User: The target is a KaiB domain-containing protein from unclassified Candidatus Rokubacteria.

Target sequence: MGKRPDRRESFVVRLYVADREATAVRAIANLEALCREFLPSGCELEIIDILREPQRGLDDSIMVTPTLIKLAPPPARRIFGDLSNRGRLLDAMGLTGLELSPPRP

Starting minibinder: MSKEEKKKEKLKEKLVKKFSPFIKDAIEFLKYLKKNGISLDKFKSSEEAEKYMKEEGKGKFPKNEENLAIILMLAKALGITLEELEEAFKKYLQ

Modelled complex:
């Protein structure tokens, strides 16, 4: 049974980084671009630097950066790296069906 | 022990527990840093720490350099010294 996201659903994501190094910058850009294209009305995006907020990194069990955690809608998903593989990013966000269909805002 | 010291100790234990799958590599790397007089202040980013491990380690810490770099950066951000971190990992191993 596959999940099809509703554009009205509220997406909650956290992107953990360790300073704004090159890989972190690419991950942020890739995530923001995806949110603009597919989630114009409903993405709660939080970018967390574990060097500034280490407790949050520990609480979410961050063992590498960048780490993307999609918290909502269920199921929760984690992916790692600069998020340059758009197919993997869309799959992690639960948006794969939208990519295969011609989207209209 | 002050409230701040108790909080730091709890965070140190949490860090060690979260990274326990890497405990042997972590202890070995921390010993290397201590032997060479290297403090956490040397590393300004996880990328620098990872690069340092790959270049200076020459395969001694394979497959775990990313994770070890995050351990160091979290310890630095939490104010945990290399000595404290090594002792905490060793205590956990016992």
């Amino acid at each position: 049974m596959g999940k099809r996201p509703d554009r009205r659903e509220s997406f909650v994501v956290r992107l953990y980084v360790a300073d704004r190094e090159a890989t972190a910058v690419r991950a942020i850009a890739n995530l923001e671009a995806l949110c603009r294209e597919f989630l114009p009305s409903g993405c709660e995006l939080e970018i967390i630097d574990i060097l500034r907020e280490p407790q949050r990194g520990l609480d979410d069990s961050i063992m590498v950066t960048p780490t993307l955690i999609k918290l909502a809608p269920p199921p929760a998903r984690r992916i790692f790296g600069d998020l340059s593989n758009r197919g993997r990013l869309l799959d992690a966000m639960g948006l794969t069906g939208l990519e295969l269909s011609p989207p209209r805002p | 022990m002050s409230k701040e010291e108790k909080k730091k100790e709890k965070l140190k234990e949490k860090l060690v527990k979260k990274f326990s799958p890497f405990i042997k590599d972590a202890i070995e790397f921390l010993k290397y840093l201590k032997k060479n007089g290297i403090s956490l202040d040397k590393f300004k980013s996880s990328e620098e720490a990872e690069k340092y491990m790959k270049e200076e380690g020459k395969g001694k810490f394979p497959k775990n350099e990313e994770n070890l770099a995050i351990i160091l950066m979290l310890a630095k951000a939490l104010g945990i010294t290399l000595e404290e971190l090594e002792e905490a990992f060793k205590k956990y191993l016992q």

Reply: Every structure and binding outcome here is computed rather than measured.

User: The binder's Met73, in helix 4, rests against target Leu51. Might p.Met73Lys be expected to bind more poorly?

Reply: Yes, far poorer binding is expected. No reliable bound arrangement emerges, probably because lysine brings a charge to a hydrophobic contact. The starting design remains the incumbent, the best so far.

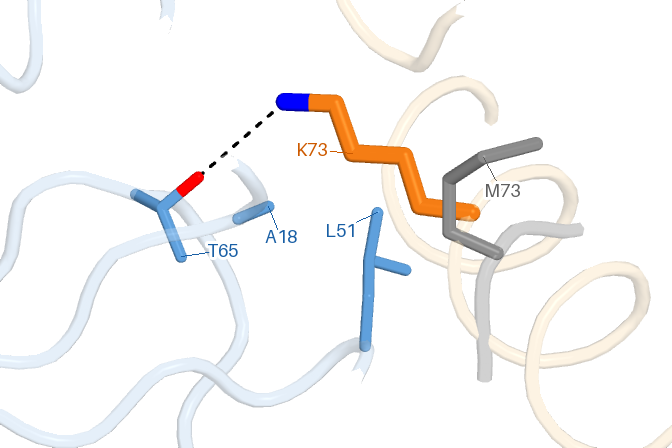
The p.Met73Lys site, with the old side chain gray, the new one orange and target Ala18, Leu51 and Thr65 blue. Here and below, any dashes link polar atoms that lie close in one sampled model; the text follows the consensus of the predictions, so the two can differ.

User: Binder Leu74 contacts target Ile50 and Pro54. True or false: p.Leu74Glu weakens binding.

Reply: True, predicted binding falls sharply. The binder's placement becomes uncertain, plausibly because a carboxylate must shed water to meet these nonpolar residues.

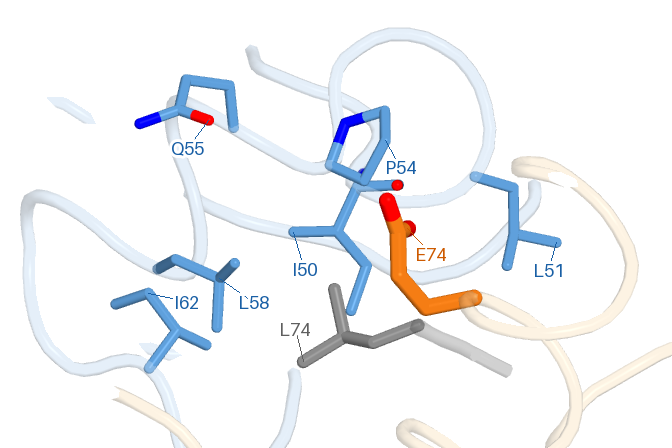
The p.Leu74Glu variant overlaid on the incumbent's pose, near target Ile50, Pro54 and Leu58.

User: Lys44, in a binder loop, only grazes target Asp19 and Leu51. Which way does binding move with p.Lys44Val?

Reply: Steeply downward in the prediction, with no dependable complex. Such light contacts do not explain so large a loss.

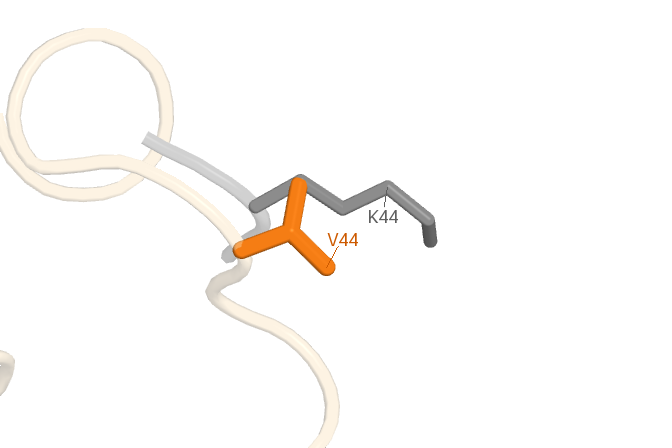
The p.Lys44Val site, with no target residue near enough to draw.

User: Binder Ile70, in helix 4, touches target Ile50, Met63, Val64 and Thr65. Does binding get worse or better with p.Ile70Val?

Reply: Better, as modelled, and this design becomes the incumbent. Valine keeps only target Met63 and Val64, while binder Leu11 gains contact with target Leu58. A smaller hydrophobic side chain may let the surrounding interface settle more comfortably.

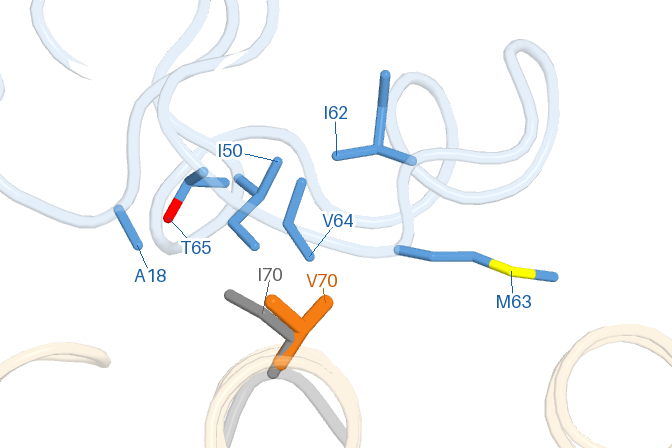
The p.Ile70Val site with target Ile50, Met63, Val64 and Thr65.

User: Binder Glu47, in helix 3, hydrogen-bonds to target Thr23 and, through backbone, to Glu21, whose negative charge lies close to its own. Might p.Glu47Lys bind more poorly?

Reply: No; it is predicted to bind better, and joins Val70 in the incumbent. Lysine lies against target Glu21 and Thr23 without those bonds. Binder Ser45 trades its hydrogen bond to target Glu21 for contact with Asp19, and binder Leu11 leaves target Leu58. Relief of charge repulsion probably outweighs the losses.

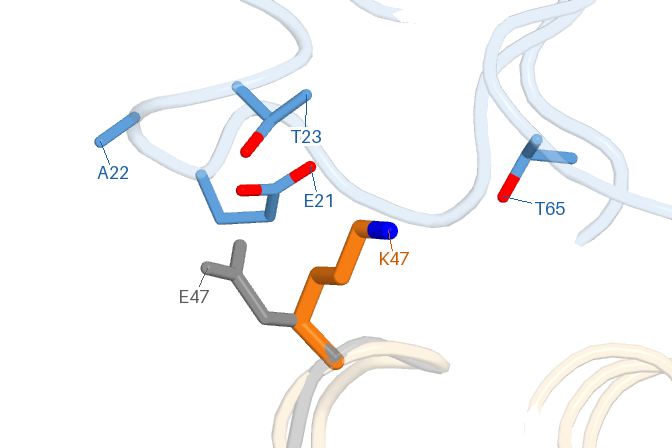
The p.Glu47Lys site with target Glu21, Thr23 and Thr65.

User: Binder Met73 still meets target Leu51. True or false: p.Met73Gln makes a weaker binder.

Reply: True, much weaker by prediction. Glutamine still reaches Leu51, though binder Ser45 loses target Asp19. Together with the lysine result, this suggests that the site needs nonpolar character as well as length.

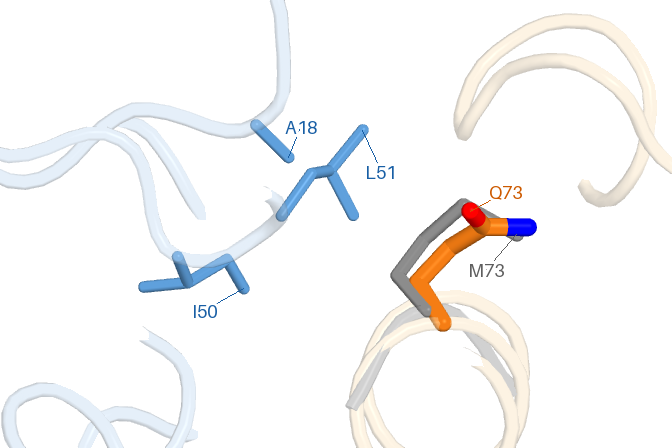
The p.Met73Gln site with target Ala18, Ile50 and Leu51.

User: Binder Asn67, in helix 4, hydrogen-bonds to the backbone of target Met63. For p.Asn67Asp, indicate the direction of any change.

Reply: Downward: computed binding deteriorates greatly, leaving no trustworthy pose. Aspartate has a similar shape but lacks the amide hydrogen-bond donor, which the target backbone may need.

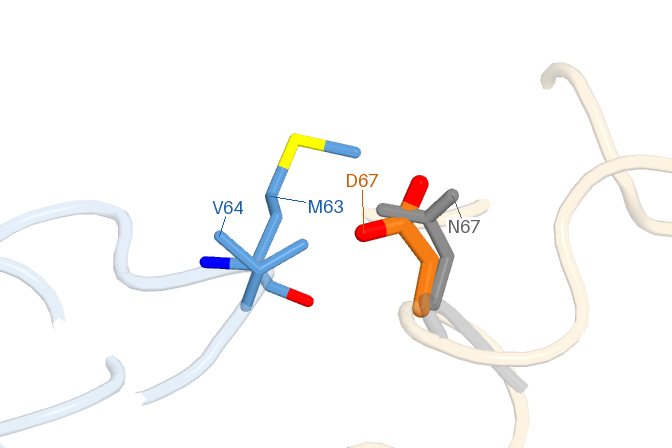
The p.Asn67Asp site with target Met63 and Val64.

User: Binder Phe19, in helix 1, leans on target Met63. Is binding worse or better with p.Phe19Ile?

Reply: Far worse, the prediction says, and the docking is uncertain. Shorter, branched isoleucine probably cannot replace the aromatic ring's broad contact with methionine.

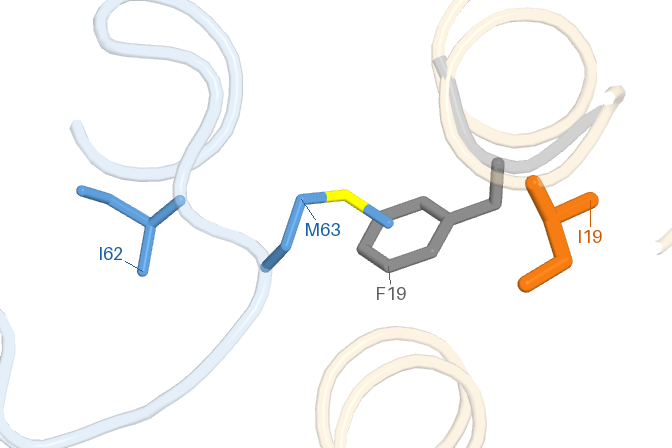
The p.Phe19Ile site with target Ile62 and Met63.

User: Binder Ser46, in helix 3, hydrogen-bonds to target Thr65. Might p.Ser46His bind more poorly?

Reply: Yes, much poorer binding is expected. Histidine touches target Ala18 and Thr65, bonding to the latter's side chain and backbone, while binder Ser45 loses target Asp19. The added contacts do not explain the decline, though the bulkier ring may displace the neighbouring loop.

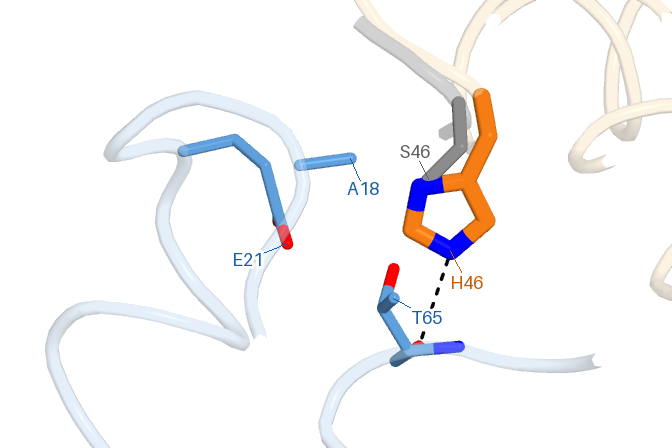
The p.Ser46His site with target Ala18, Glu21 and Thr65.

User: Binder Glu66, in helix 4, lies against target Val64. True or false: p.Glu66Asp weakens binding.

Reply: False; predicted binding barely shifts, and the incumbent keeps Glu66. Aspartate also touches Val64, so a shorter acidic side chain seems sufficient.

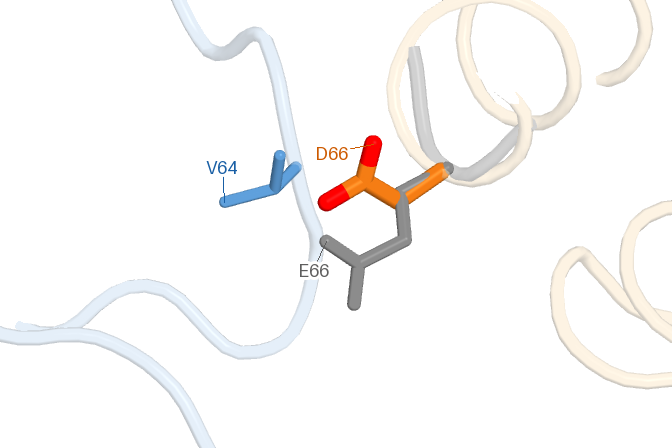
The p.Glu66Asp site with target Val64.

User: Binder Ala77, in helix 4, nestles against target Leu51 and Pro54. Which direction does binding take with p.Ala77Gln?

Reply: Downward, by a large predicted margin. No convincing complex forms, perhaps because glutamine is too big for a space that suits a methyl group.

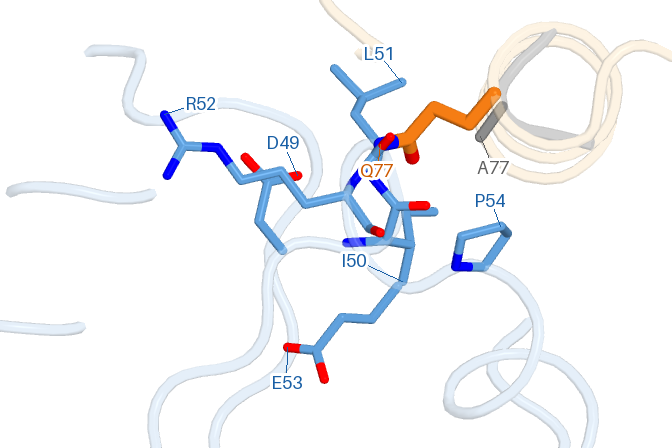
The p.Ala77Gln variant overlaid on the incumbent's pose, near target Leu51 and Pro54.

User: At that same alanine, beside target Leu51 and Pro54, is p.Ala77Lys worse or better?

Reply: Much worse, as computed, again without a reliable pose. Long, charged lysine fares like neutral glutamine, pointing to crowding as the likely shared problem.

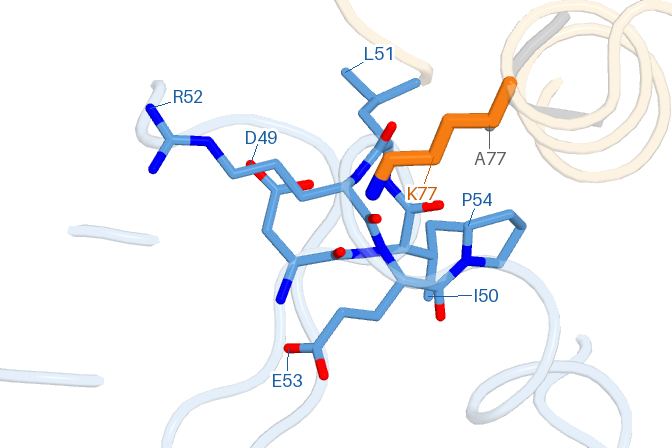
The p.Ala77Lys variant overlaid on the incumbent's pose, near target Leu51, Glu53 and Pro54.

User: Binder Lys44 has only glancing contact with target Asp19 and Leu51. Might p.Lys44Met bind more poorly?

Reply: Yes, a large loss is expected, with the placement unresolved. Methionine and valine both remove the positive charge, which might support the loop or attract the target's acidic residues, but the contacts leave the cause open.

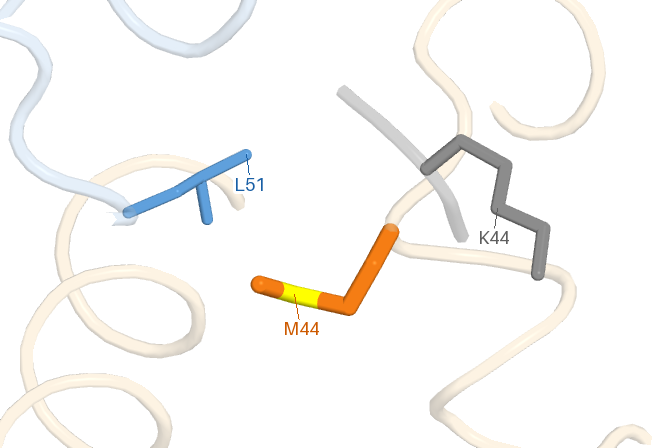
The p.Lys44Met variant overlaid on the incumbent's pose, near target Leu51.

User: Binder Lys14, in helix 1, touches target Leu58 and forms a salt bridge with Asp59. True or false: p.Lys14Glu weakens binding.

Reply: False; modelled binding hardly changes, and the incumbent stands. Glutamate loses both interactions and puts a like charge near target Asp59, while binder Lys18 loses its packing against target Ser61. Water may screen the charges here, making the bridge worth little.

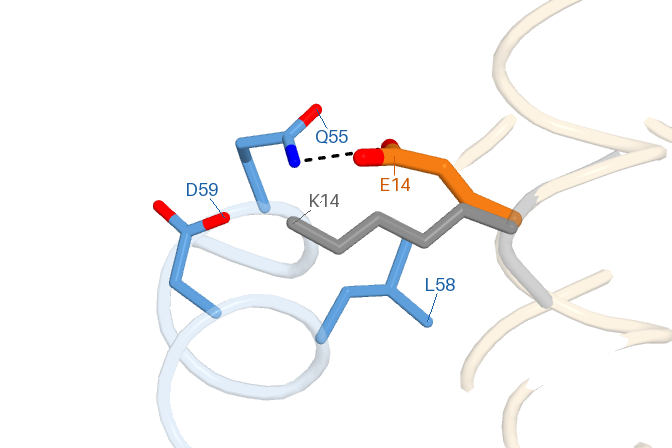
The p.Lys14Glu site with target Gln55, Leu58 and Asp59.

User: Binder Asn67 bonds to the backbone of target Met63. Which way does p.Asn67Met move binding?

Reply: Downward: predicted binding deteriorates. The new side chain touches Met63 without the hydrogen bond, and binder Ser46 loses its bond to target Thr65. Like aspartate, methionine has no side-chain donor, though being uncharged may explain its milder penalty.

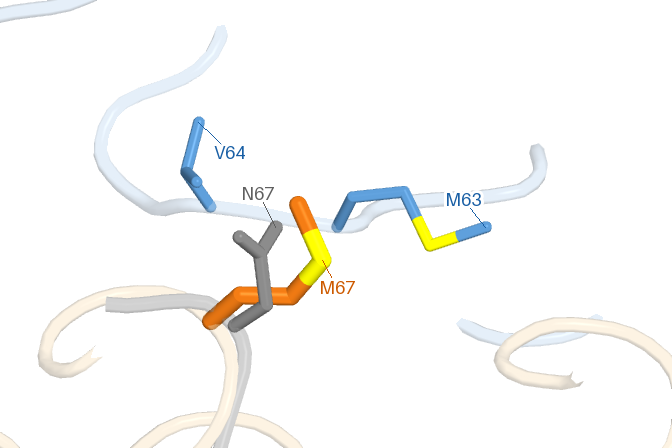
The p.Asn67Met site with target Met63 and Val64.

User: Binder Glu66 contacts target Val64. Does p.Glu66Ile make binding worse or better?

Reply: Far worse in the prediction, with no credible docking. The valine contact does not explain this. Since aspartate is tolerated, the position may need an acidic or at least polar residue.

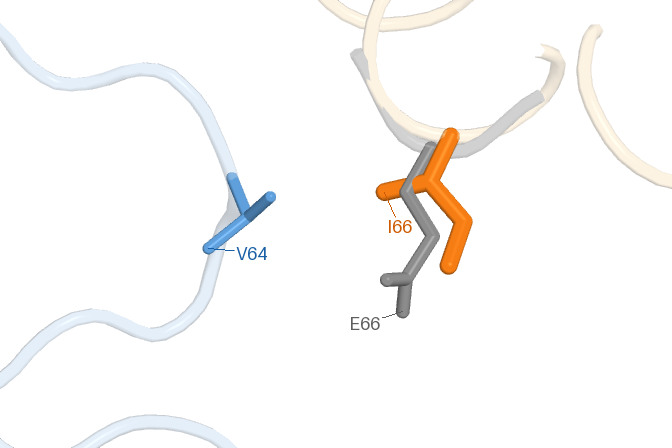
The p.Glu66Ile site with target Val64.

User: Binder Ala77 sits against target Leu51 and Pro54. Might p.Ala77Ile bind more poorly?

Reply: Yes, far poorer binding is expected, and no clear pose emerges. Hydrophobic, polar and charged replacements all suffer, so size is the likeliest constraint.

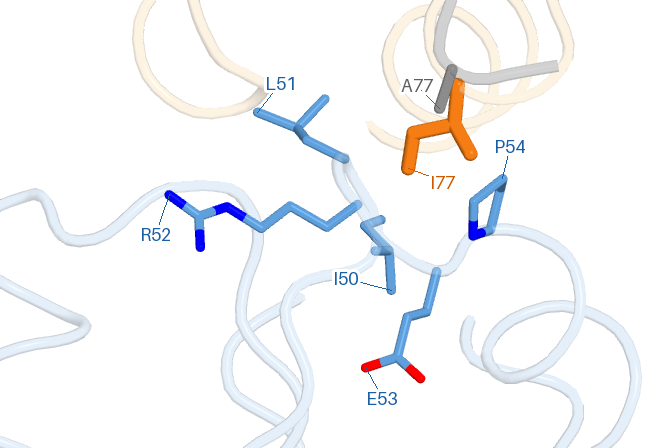
The p.Ala77Ile variant overlaid on the incumbent's pose, near target Ile50, Leu51 and Pro54.

User: In the incumbent, binder Leu74 touches target Ile50, Pro54 and Leu58. True or false: p.Leu74Phe makes a weaker binder.

Reply: False, it is predicted to be stronger and becomes the incumbent. Phenylalanine keeps those partners and adds target Gly57 and Ile62. Binder Met73 gains target Ala18, while binder Lys18 loses its bond to the target's Leu58 backbone and its packing against Ser61. The ring probably fills a nonpolar hollow more completely, which also fits glutamate's poor showing here.

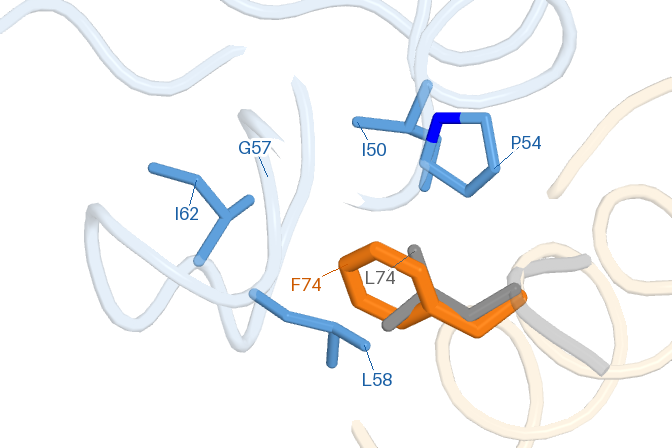
The p.Leu74Phe site with target Ile50, Pro54, Gly57, Leu58 and Ile62.

User: Binder Lys14 still touches target Leu58 and pairs with Asp59. For p.Lys14Met, indicate the direction of any change.

Reply: No directional change is predicted, so Lys14 stays. Methionine retains the Leu58 contact without the salt bridge, again suggesting that the charge is dispensable.

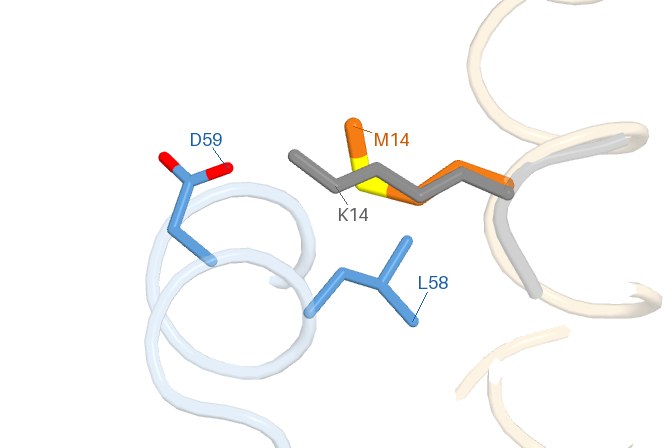
The p.Lys14Met site with target Leu58 and Asp59.

User: Which design is best overall?

Reply: The incumbent carrying p.Glu47Lys, p.Ile70Val and p.Leu74Phe. It is predicted to bind far better than the start, with a confidently modelled interface.

Final sequence: MSKEEKKKEKLKEKLVKKFSPFIKDAIEFLKYLKKNGISLDKFKSSKEAEKYMKEEGKGKFPKNEENLAVILMFAKALGITLEELEEAFKKYLQ

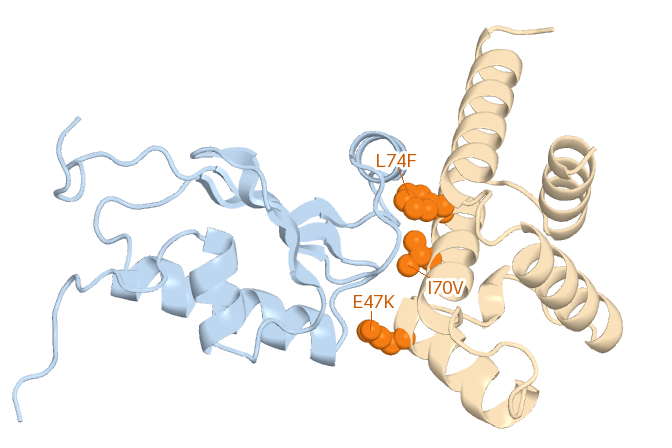
The whole final complex, with the target pale blue, the binder pale orange and side chains that differ from the start as orange spheres.

User: What does this target want from a binder?

Reply: The predictions favor a closely fitted hydrophobic face on binder helix 4. Val70 meets target Met63 and Val64, nonpolar Met73 covers target Ala18 and Leu51, aromatic Phe74 fills the space around target Ile50, Pro54 and Leu58, and small Ala77 fits against target Leu51 and Pro54. From helix 1, binder Phe19 adds a ring against target Met63.

Around that face, they favor specific polar residues on the binder: Asn67 bonding to the target's Met63 backbone, compact Ser46 bonding to target Thr65, and Lys47 beside target Glu21. They also favor keeping binder Lys44 and an acid at position 66, for less clear reasons, while position 14 tolerates either glutamate or methionine.

In the binder, they argue against charged or polar replacements at 73, an acid at 47 or 74, added bulk at 46 or 77, and loss of the ring at 19 or the amide at 67. Suitable size and chemistry appear to matter more than simply adding contacts.